Student: The target is an EfeO-type cupredoxin-like domain-containing protein from Cystobacter.

Target sequence: MAQLTVFIGTASQATYSGTPPVVKPGDSVLFILQNRTDTVTVEFDSGSPFSQKTFVLAGANTFTAQQTKTVVAGASGTYRFQAVPGLLPGQPGTVSGDIDVTPPQSPLP

Starting minibinder: SLTFEEIKEEIKNNLQRFFRRLDVSEEERDSPEKRERFRDEMLSAVMSEYDKYLEEQGLSEEEKERLREFLREQFFFLFYILFYLN

Predicted structure:
Amino acid sequence: MAQLTVFIGTASQATYSGTPPVVKPGDSVLFILQNRTDTVTVEFDSGSPFSQKTFVLAGANTFTAQQTKTVVAGASGTYRFQAVPGLLPGQPGTVSGDIDVTPPQSPLP
Amino acid sequence: SLTFEEIKEEIKNNLQRFFRRLDVSEEERDSPEKRERFRDEMLSAVMSEYDKYLEEQGLSEEEKERLREFLREQFFFLFYILFYLN
């Protein structure tokens, strides 16, 4: 299975291990905070390619600064997310991004 | 220049908002060990972020300690509600 890494830093746009950020159902996606130690909520407001629409990364601890999510079987298309400071004011601003999910290759036999 | 009581109220409100935004996964509900490890790691991170914030507020050491304890108590209460009562 292919894997994508989503870097959530201090810039307004997320960066990725691959461009464009394309995955397939069943793929693993790693979300990881970069250059920030605050608590961030990742929100997929218009639908999520994962089983969760909202999850948290907390940058002061390496275990909570990253999470791996698996693309659900029914996911297809472009899913937009925002990573917003979730706890205290005065943090780096919102980071926006998307995940593009293509259907699995399903060749006729 | 926030007072002790104002900061206490902000902690309560911020944590309530934080937990309201969480989407509970089936994996976390079904694995007590994963749930407790997540709780402990998240609390550590939240406390670290708040330690920095509290140092900036001009509070006495006693006041900061009381707010850290209040934050811990609120965190465990809200976590319990989220994962055990709902």

Tutor: All structures and binding effects here are computed estimates, and none has been tested experimentally.

Student: The first mutant makes the binder replacements E10M and F18M, both in helix 1. E10 has no lasting target contact, while F18 rests on target T39 and V56. What happens?

Tutor: Predicted affinity rises sharply, and this becomes the working design. M10 reaches target P89, while M18 keeps V56 but leaves T39. Nearby, binder L22 gains target F55, and binder D23 pairs its backbone with target T54. New nonpolar contact and a better-seated loop may both help, though neither replacement is tested alone.

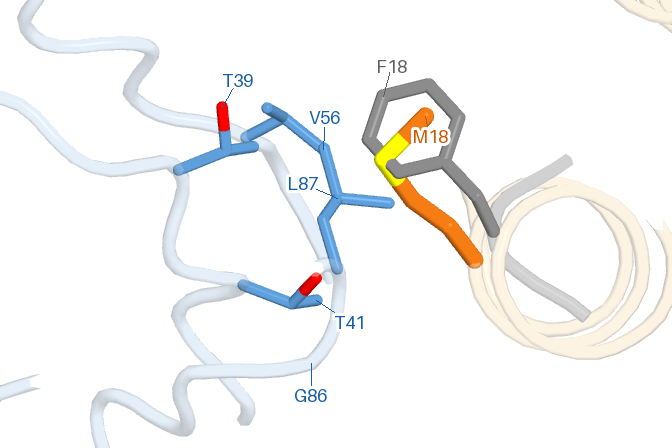
F18M is shown with target T39, T41, V56, G86 and L87, with the old side chain gray, the new one orange and target residues blue. Throughout, dashed lines are the polar contacts of just the one model drawn; a bond that most other predictions lack is treated as absent in the text.

Student: What about M10A with S48E? M10 lies against target P89, and S48, in helix 3, grazes target A60.

Tutor: The pair is predicted to bind much more weakly. E48 settles against A60, but A10 loses the target. Alanine is probably too short to cover the proline ring, and the added charge may also cost something.

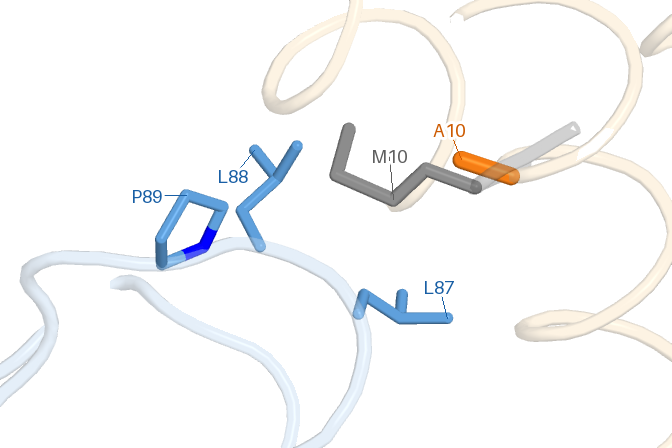
M10A is shown with target L87, L88 and P89.

Student: And L2Y, V24P and K34L? Of these, only the loop residue V24 meets the target, brushing Q52.

Tutor: Predicted affinity is essentially unchanged, so the working design stays. P24 still brushes Q52, and the other two remain clear of the target, which likely explains the tolerance.

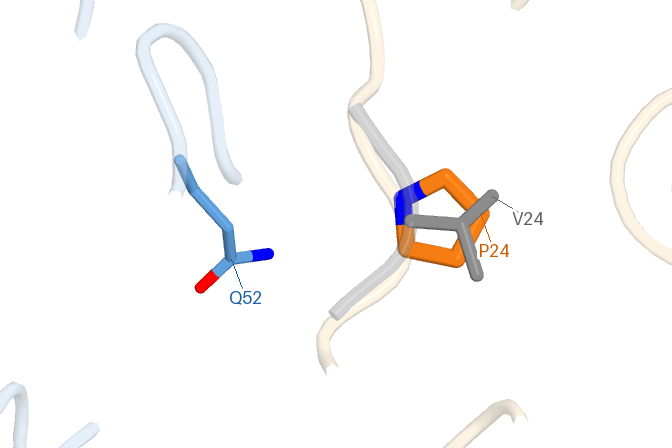
V24P is shown with target Q52.

Student: Next come M18L, D23L and K52R. M18 touches target V56, D23 hydrogen-bonds with target Q52, K53 and T54, and K52 skims target T37.

Tutor: The modelled interface deteriorates badly. L18 touches target V56 and L87, and R52 hydrogen-bonds to T37, but L23 lets go entirely. I suspect that loss most: leucine cannot accept hydrogen bonds through its side chain, and the loop's backbone bonds vanish too.

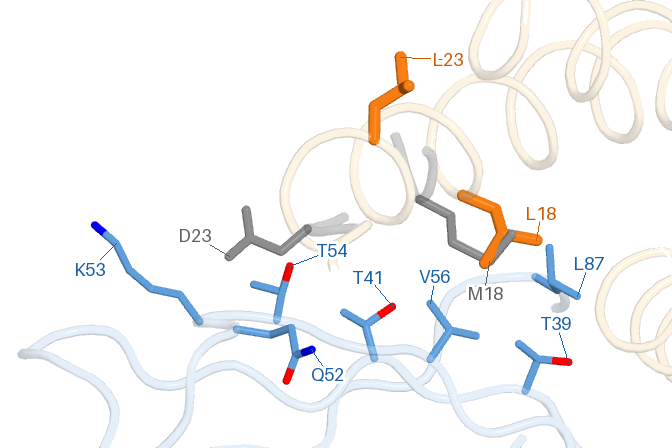
M18L and D23L are shown with target T39, T41, Q52, K53, T54, V56 and L87.

Student: How do M10L and L22F fare? M10 covers target P89, and the loop's L22 sits on target F55 and V56.

Tutor: They are predicted to impair binding greatly. L10 only grazes target L87 through P89. F22 keeps V56 but loses F55, and binder D23 loses its backbone pairing with target T54. Branched leucine may lack methionine's reach, while the aromatic ring may displace the loop.

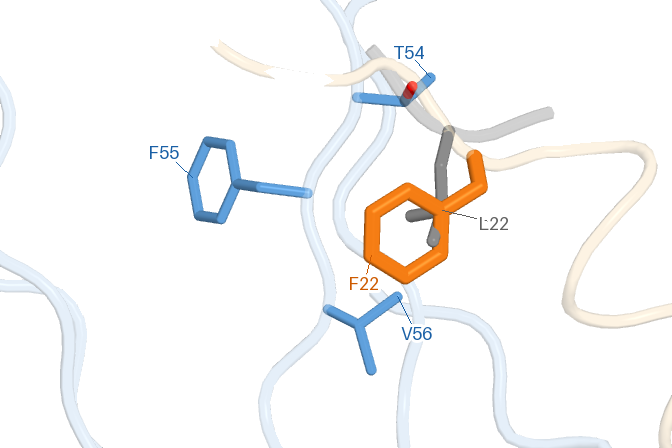
L22F is shown with target T54, F55 and V56.

Student: Consider M18Q and F38W. M18 lies on target V56, while F38, in helix 3, hardly reaches target Q67.

Tutor: Predicted affinity falls steeply. Q18 trades V56 for a hydrogen bond to target T41, and W38 merely brushes target F63. A polar bond may be poor payment for nonpolar contact, though the bulky tryptophan could also be responsible.

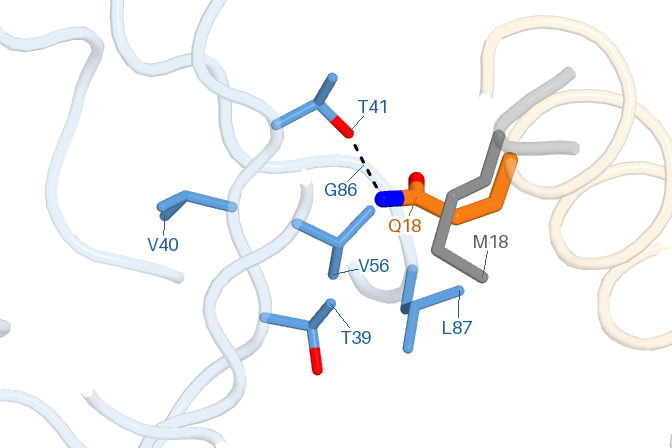
M18Q is shown with target T39, V40, T41, V56, G86 and L87.

Student: What of R21M, R37E and E49M? R21 forms a salt bridge with target E43, and R37 leans on target F63. E49 hydrogen-bonds to target T39 and touches L88 and the similarly charged D38.

Tutor: This mutant is predicted to bind far more weakly, with no reliable placement on the target, so its contacts are unknown. Methionine can supply neither the salt bridge nor glutamate's hydrogen bonds, which may outweigh any relief from repulsion by D38.

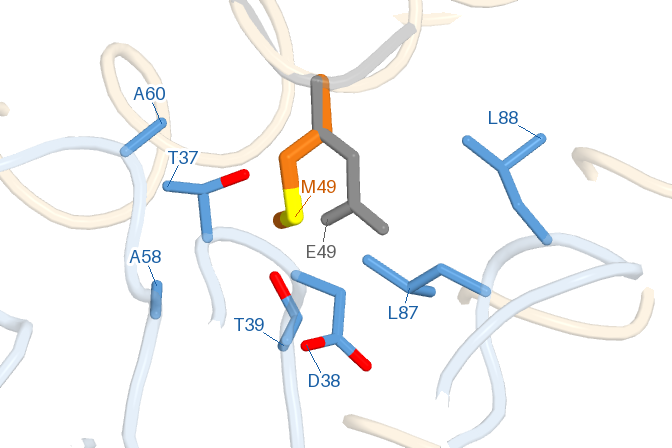
E49M, overlaid on the working design's pose, is shown with target T37, D38, T39, A58, A60, L87 and L88.

Student: Suppose we take M10Q and E41G. M10 meets target P89, while E41, in helix 3, hydrogen-bonds to target N61 and rests against F63.

Tutor: The modelled interface deteriorates severely. Q10 just brushes target L88, and G41 only skims target N61 and T64. Binder M18 and L22 lose contacts as well. Glycine removes the bonding side chain and may loosen the helix, while glutamine seems a poor partner for proline.

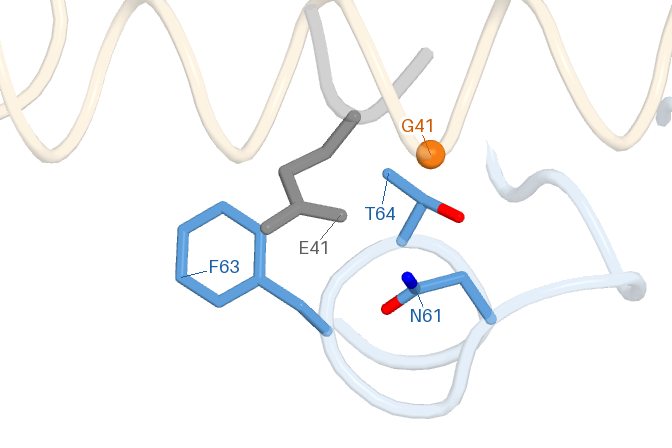
E41G is shown with target N61, F63 and T64.

Student: Then Y50W and Y53D, both in helix 3? Y50 lies on target L87 and L88 and hydrogen-bonds to the L87 backbone; Y53 covers target L88 and P89.

Tutor: Predicted affinity drops a long way, and the binder's position becomes uncertain. Plausibly, tryptophan cannot reproduce the hydroxyl's bond, and aspartate puts charge against a greasy loop.

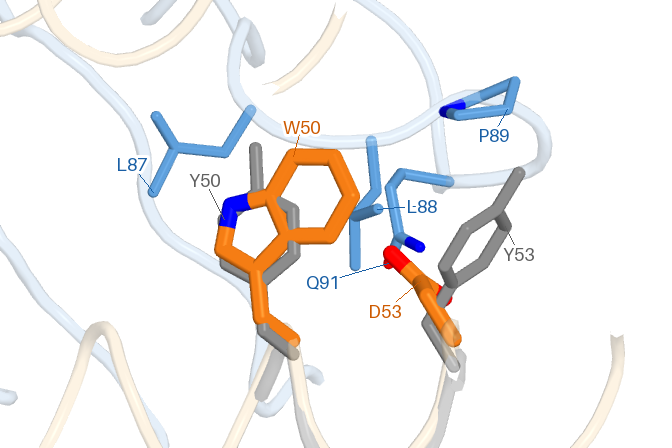
Y50W and Y53D, overlaid on the working design's pose, are shown with target L87, L88, P89 and Q91.

Student: How about R21K, S48N and E49V? R21 pairs with target E43, S48 grazes target A60, and E49 bonds to target T39.

Tutor: Together they are predicted to impair binding heavily. K21 keeps the salt bridge but lacks arginine's backbone bond to target T54, and N48 makes no steady contact. V49 touches target D38, L87 and L88 without bonding to T39. Losing that polar anchor is a likely cause.

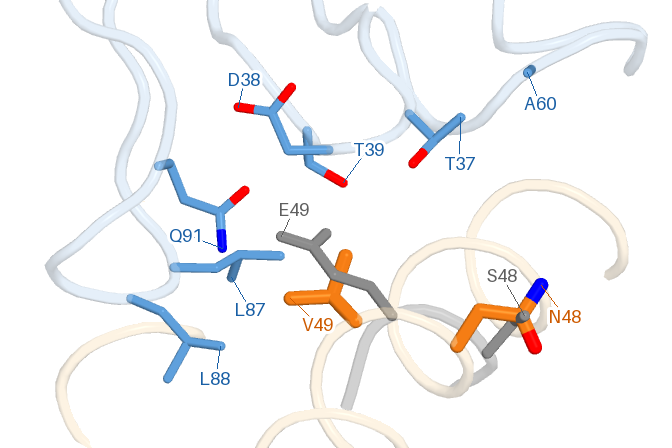
E49V and S48N are shown with target T37, D38, T39, A60, L87, L88 and Q91.

Student: And D23N, R37E and Y53V? D23 holds target Q52 through T54, R37 touches target F63, and Y53 covers target L88 and P89.

Tutor: Binding is predicted to be much weaker, and no trustworthy arrangement emerges. Valine may be too small to replace the ring, but the charge changes at 23 and 37 are suspects too.

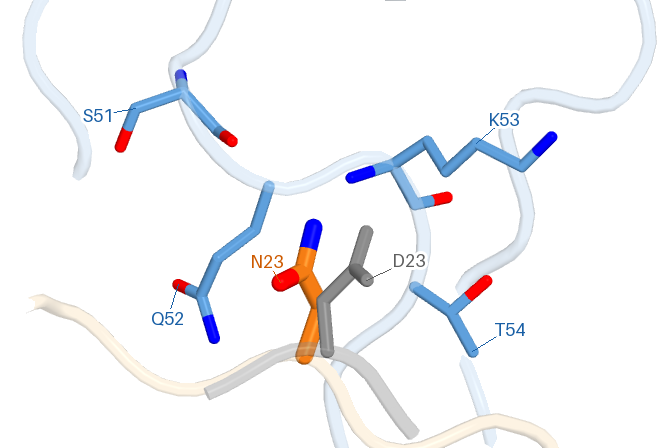
D23N, overlaid on the working design's pose, is shown with target S51, Q52, K53 and T54.

Student: What do R17L, L22Y and E49W do? R17 brushes target G86, L22 sits on target F55 and V56, and E49 bonds to target T39.

Tutor: Predicted affinity falls drastically, again without a dependable binding position. Large rings may crowd both sites, and tryptophan lacks the carboxylate that bonds to T39.

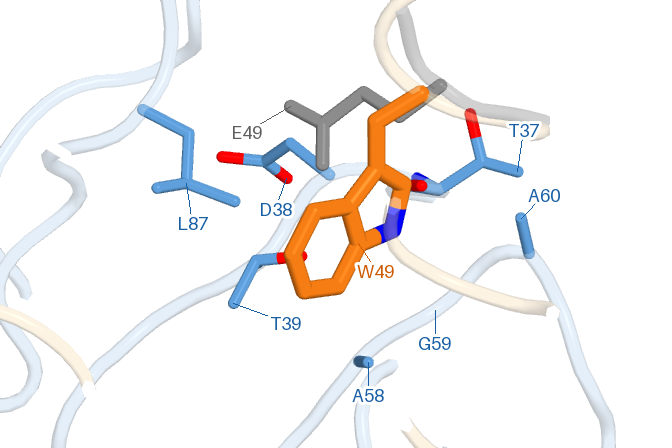
E49W, overlaid on the working design's pose, is shown with target T37, D38, T39, A58, G59, A60 and L87.

Student: Now S25D, R37K and M42L. S25 touches target Q52, R37 leans on target F63, and M42, in helix 3, rests on target V56 and T64.

Tutor: The modelled interface improves, making this the working design. D25 keeps Q52 and adds a salt bridge to target K69, while K37 and L42 retain their predecessors' partners. Binder F38 now reaches target V56, as M18 shifts to target L87. The new charge pair is an appealing explanation, but repacking could contribute.

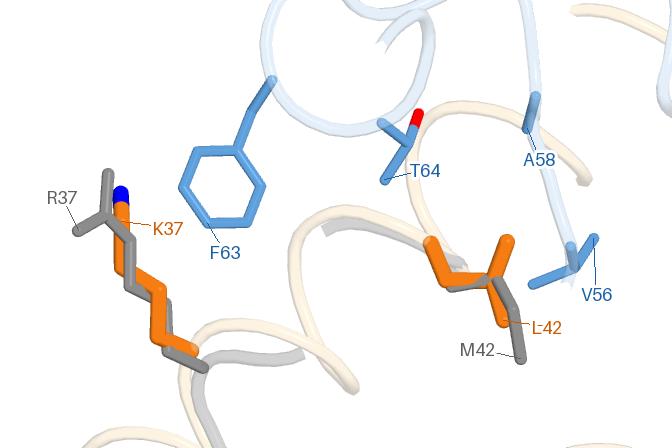
M42L and R37K are shown with target V56, A58, F63 and T64.

Student: What follows from E41D, A45L and E49L? E41 bonds to target N61, A45 nestles against target A58, A60 and N61, and E49 bonds to target T39.

Tutor: The mutant is predicted to bind far more weakly, and its placement is doubtful. Aspartate may fall short of N61, leucine may overfill alanine's space, and position 49 again loses its bonding group.

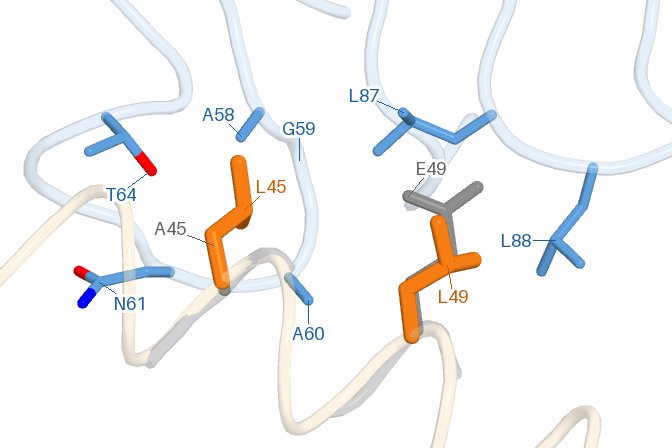
E49L and A45L, overlaid on the working design's pose, are shown with target A58, G59, A60, N61, T64, L87 and L88.

Student: What about V24P with K52R? V24 only skims target Q52, and K52 does the same with target T37.

Tutor: Predicted affinity holds about level, and neither is kept. P24 still skims Q52, while R52 hydrogen-bonds to the side chain and backbone of T37. Those bonds bring no evident gain, perhaps because water competes for them.

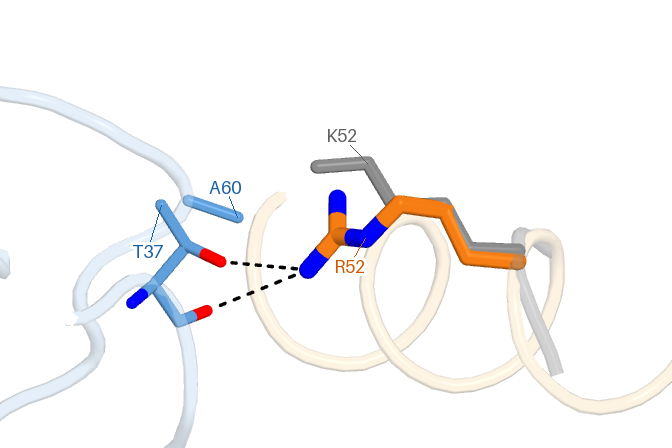
K52R is shown with target T37 and A60.

Student: And E26D, E41S and A45G? E26, in helix 2, grazes target S51, E41 bonds to target N61, and A45 fits against target A58, A60 and N61.

Tutor: Predicted affinity falls, though less than in the other setbacks. D26 loses contact, S41 keeps only target F63, and G45 hardly touches its neighbours. Binder S44 picks up a hydrogen bond to N61, possibly softening the cost of the smaller side chains.

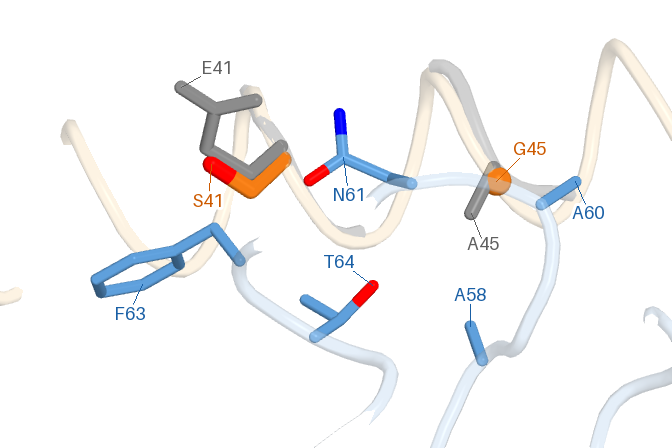
E41S and A45G are shown with target A58, A60, N61, F63 and T64.

Student: What happens with R21K and V46I? R21 pairs with target E43 and bonds through its backbone to target T54; V46, in helix 3, touches target L87.

Tutor: The pair is predicted to improve binding and is carried forward. K21 keeps both interactions and also lies against E43, while I46 stays on L87, perhaps filling the space better. Their shares cannot be separated, but lysine's success here suggests that the other replacements hurt the earlier R21K mutant.

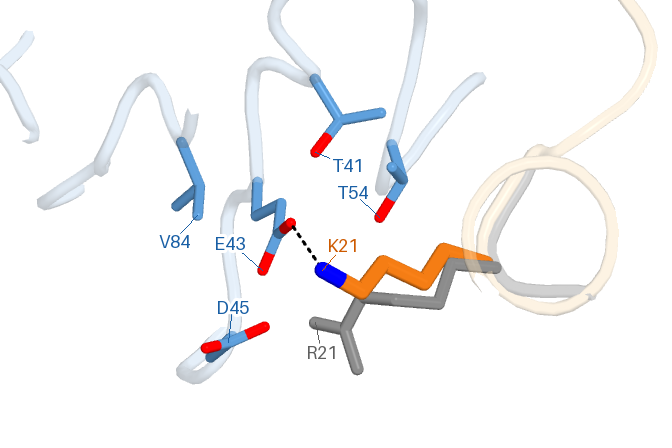
R21K is shown with target T41, E43, D45, T54 and V84.

Student: Which design is best overall?

Tutor: This last one, which is predicted to bind far more tightly than the start and has a confidently modelled interface. It carries E10M, F18M, R21K, S25D, R37K, M42L and V46I.

Final sequence: SLTFEEIKEMIKNNLQRMFRKLDVDEEERDSPEKREKFRDELLSAIMSEYDKYLEEQGLSEEEKERLREFLREQFFFLFYILFYLN

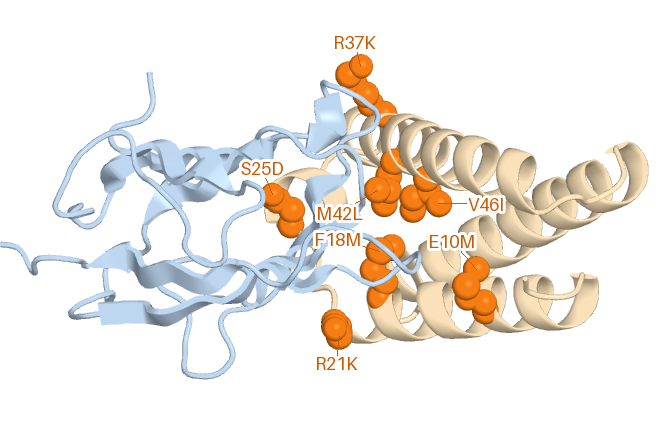
The final complex is shown with the target pale blue, the binder pale orange and side chains that differ from the start as orange spheres.

Student: So what does this target want from a binder?

Tutor: The predictions favor nonpolar cover for two target patches. Binder L22, F38 and L42 gather around target V56. Binder I46, Y50 and Y53 cover target L87 through P89, with N14 and Y50 bonding to that loop's backbone. Methionines at 10 and 18 belong to the best designs, although neither keeps a firm contact in the final model.

Around those patches, the models favor specific polar partners: a positive binder residue at 21 for target E43, D23 for target Q52 through T54, D25 for target K69, E41 for target N61 and E49 for target T39. Binder K37 rests on target F63, and alanine suits the close fit at 45.

Since the replacements came in groups, the cautions are inferences. The predictions disfavor hydrophobic residues at binder positions 23 and 49, aromatic rings at 22, shorter side chains at 41, a negative charge at 37 and the loss of the tyrosines at 50 and 53.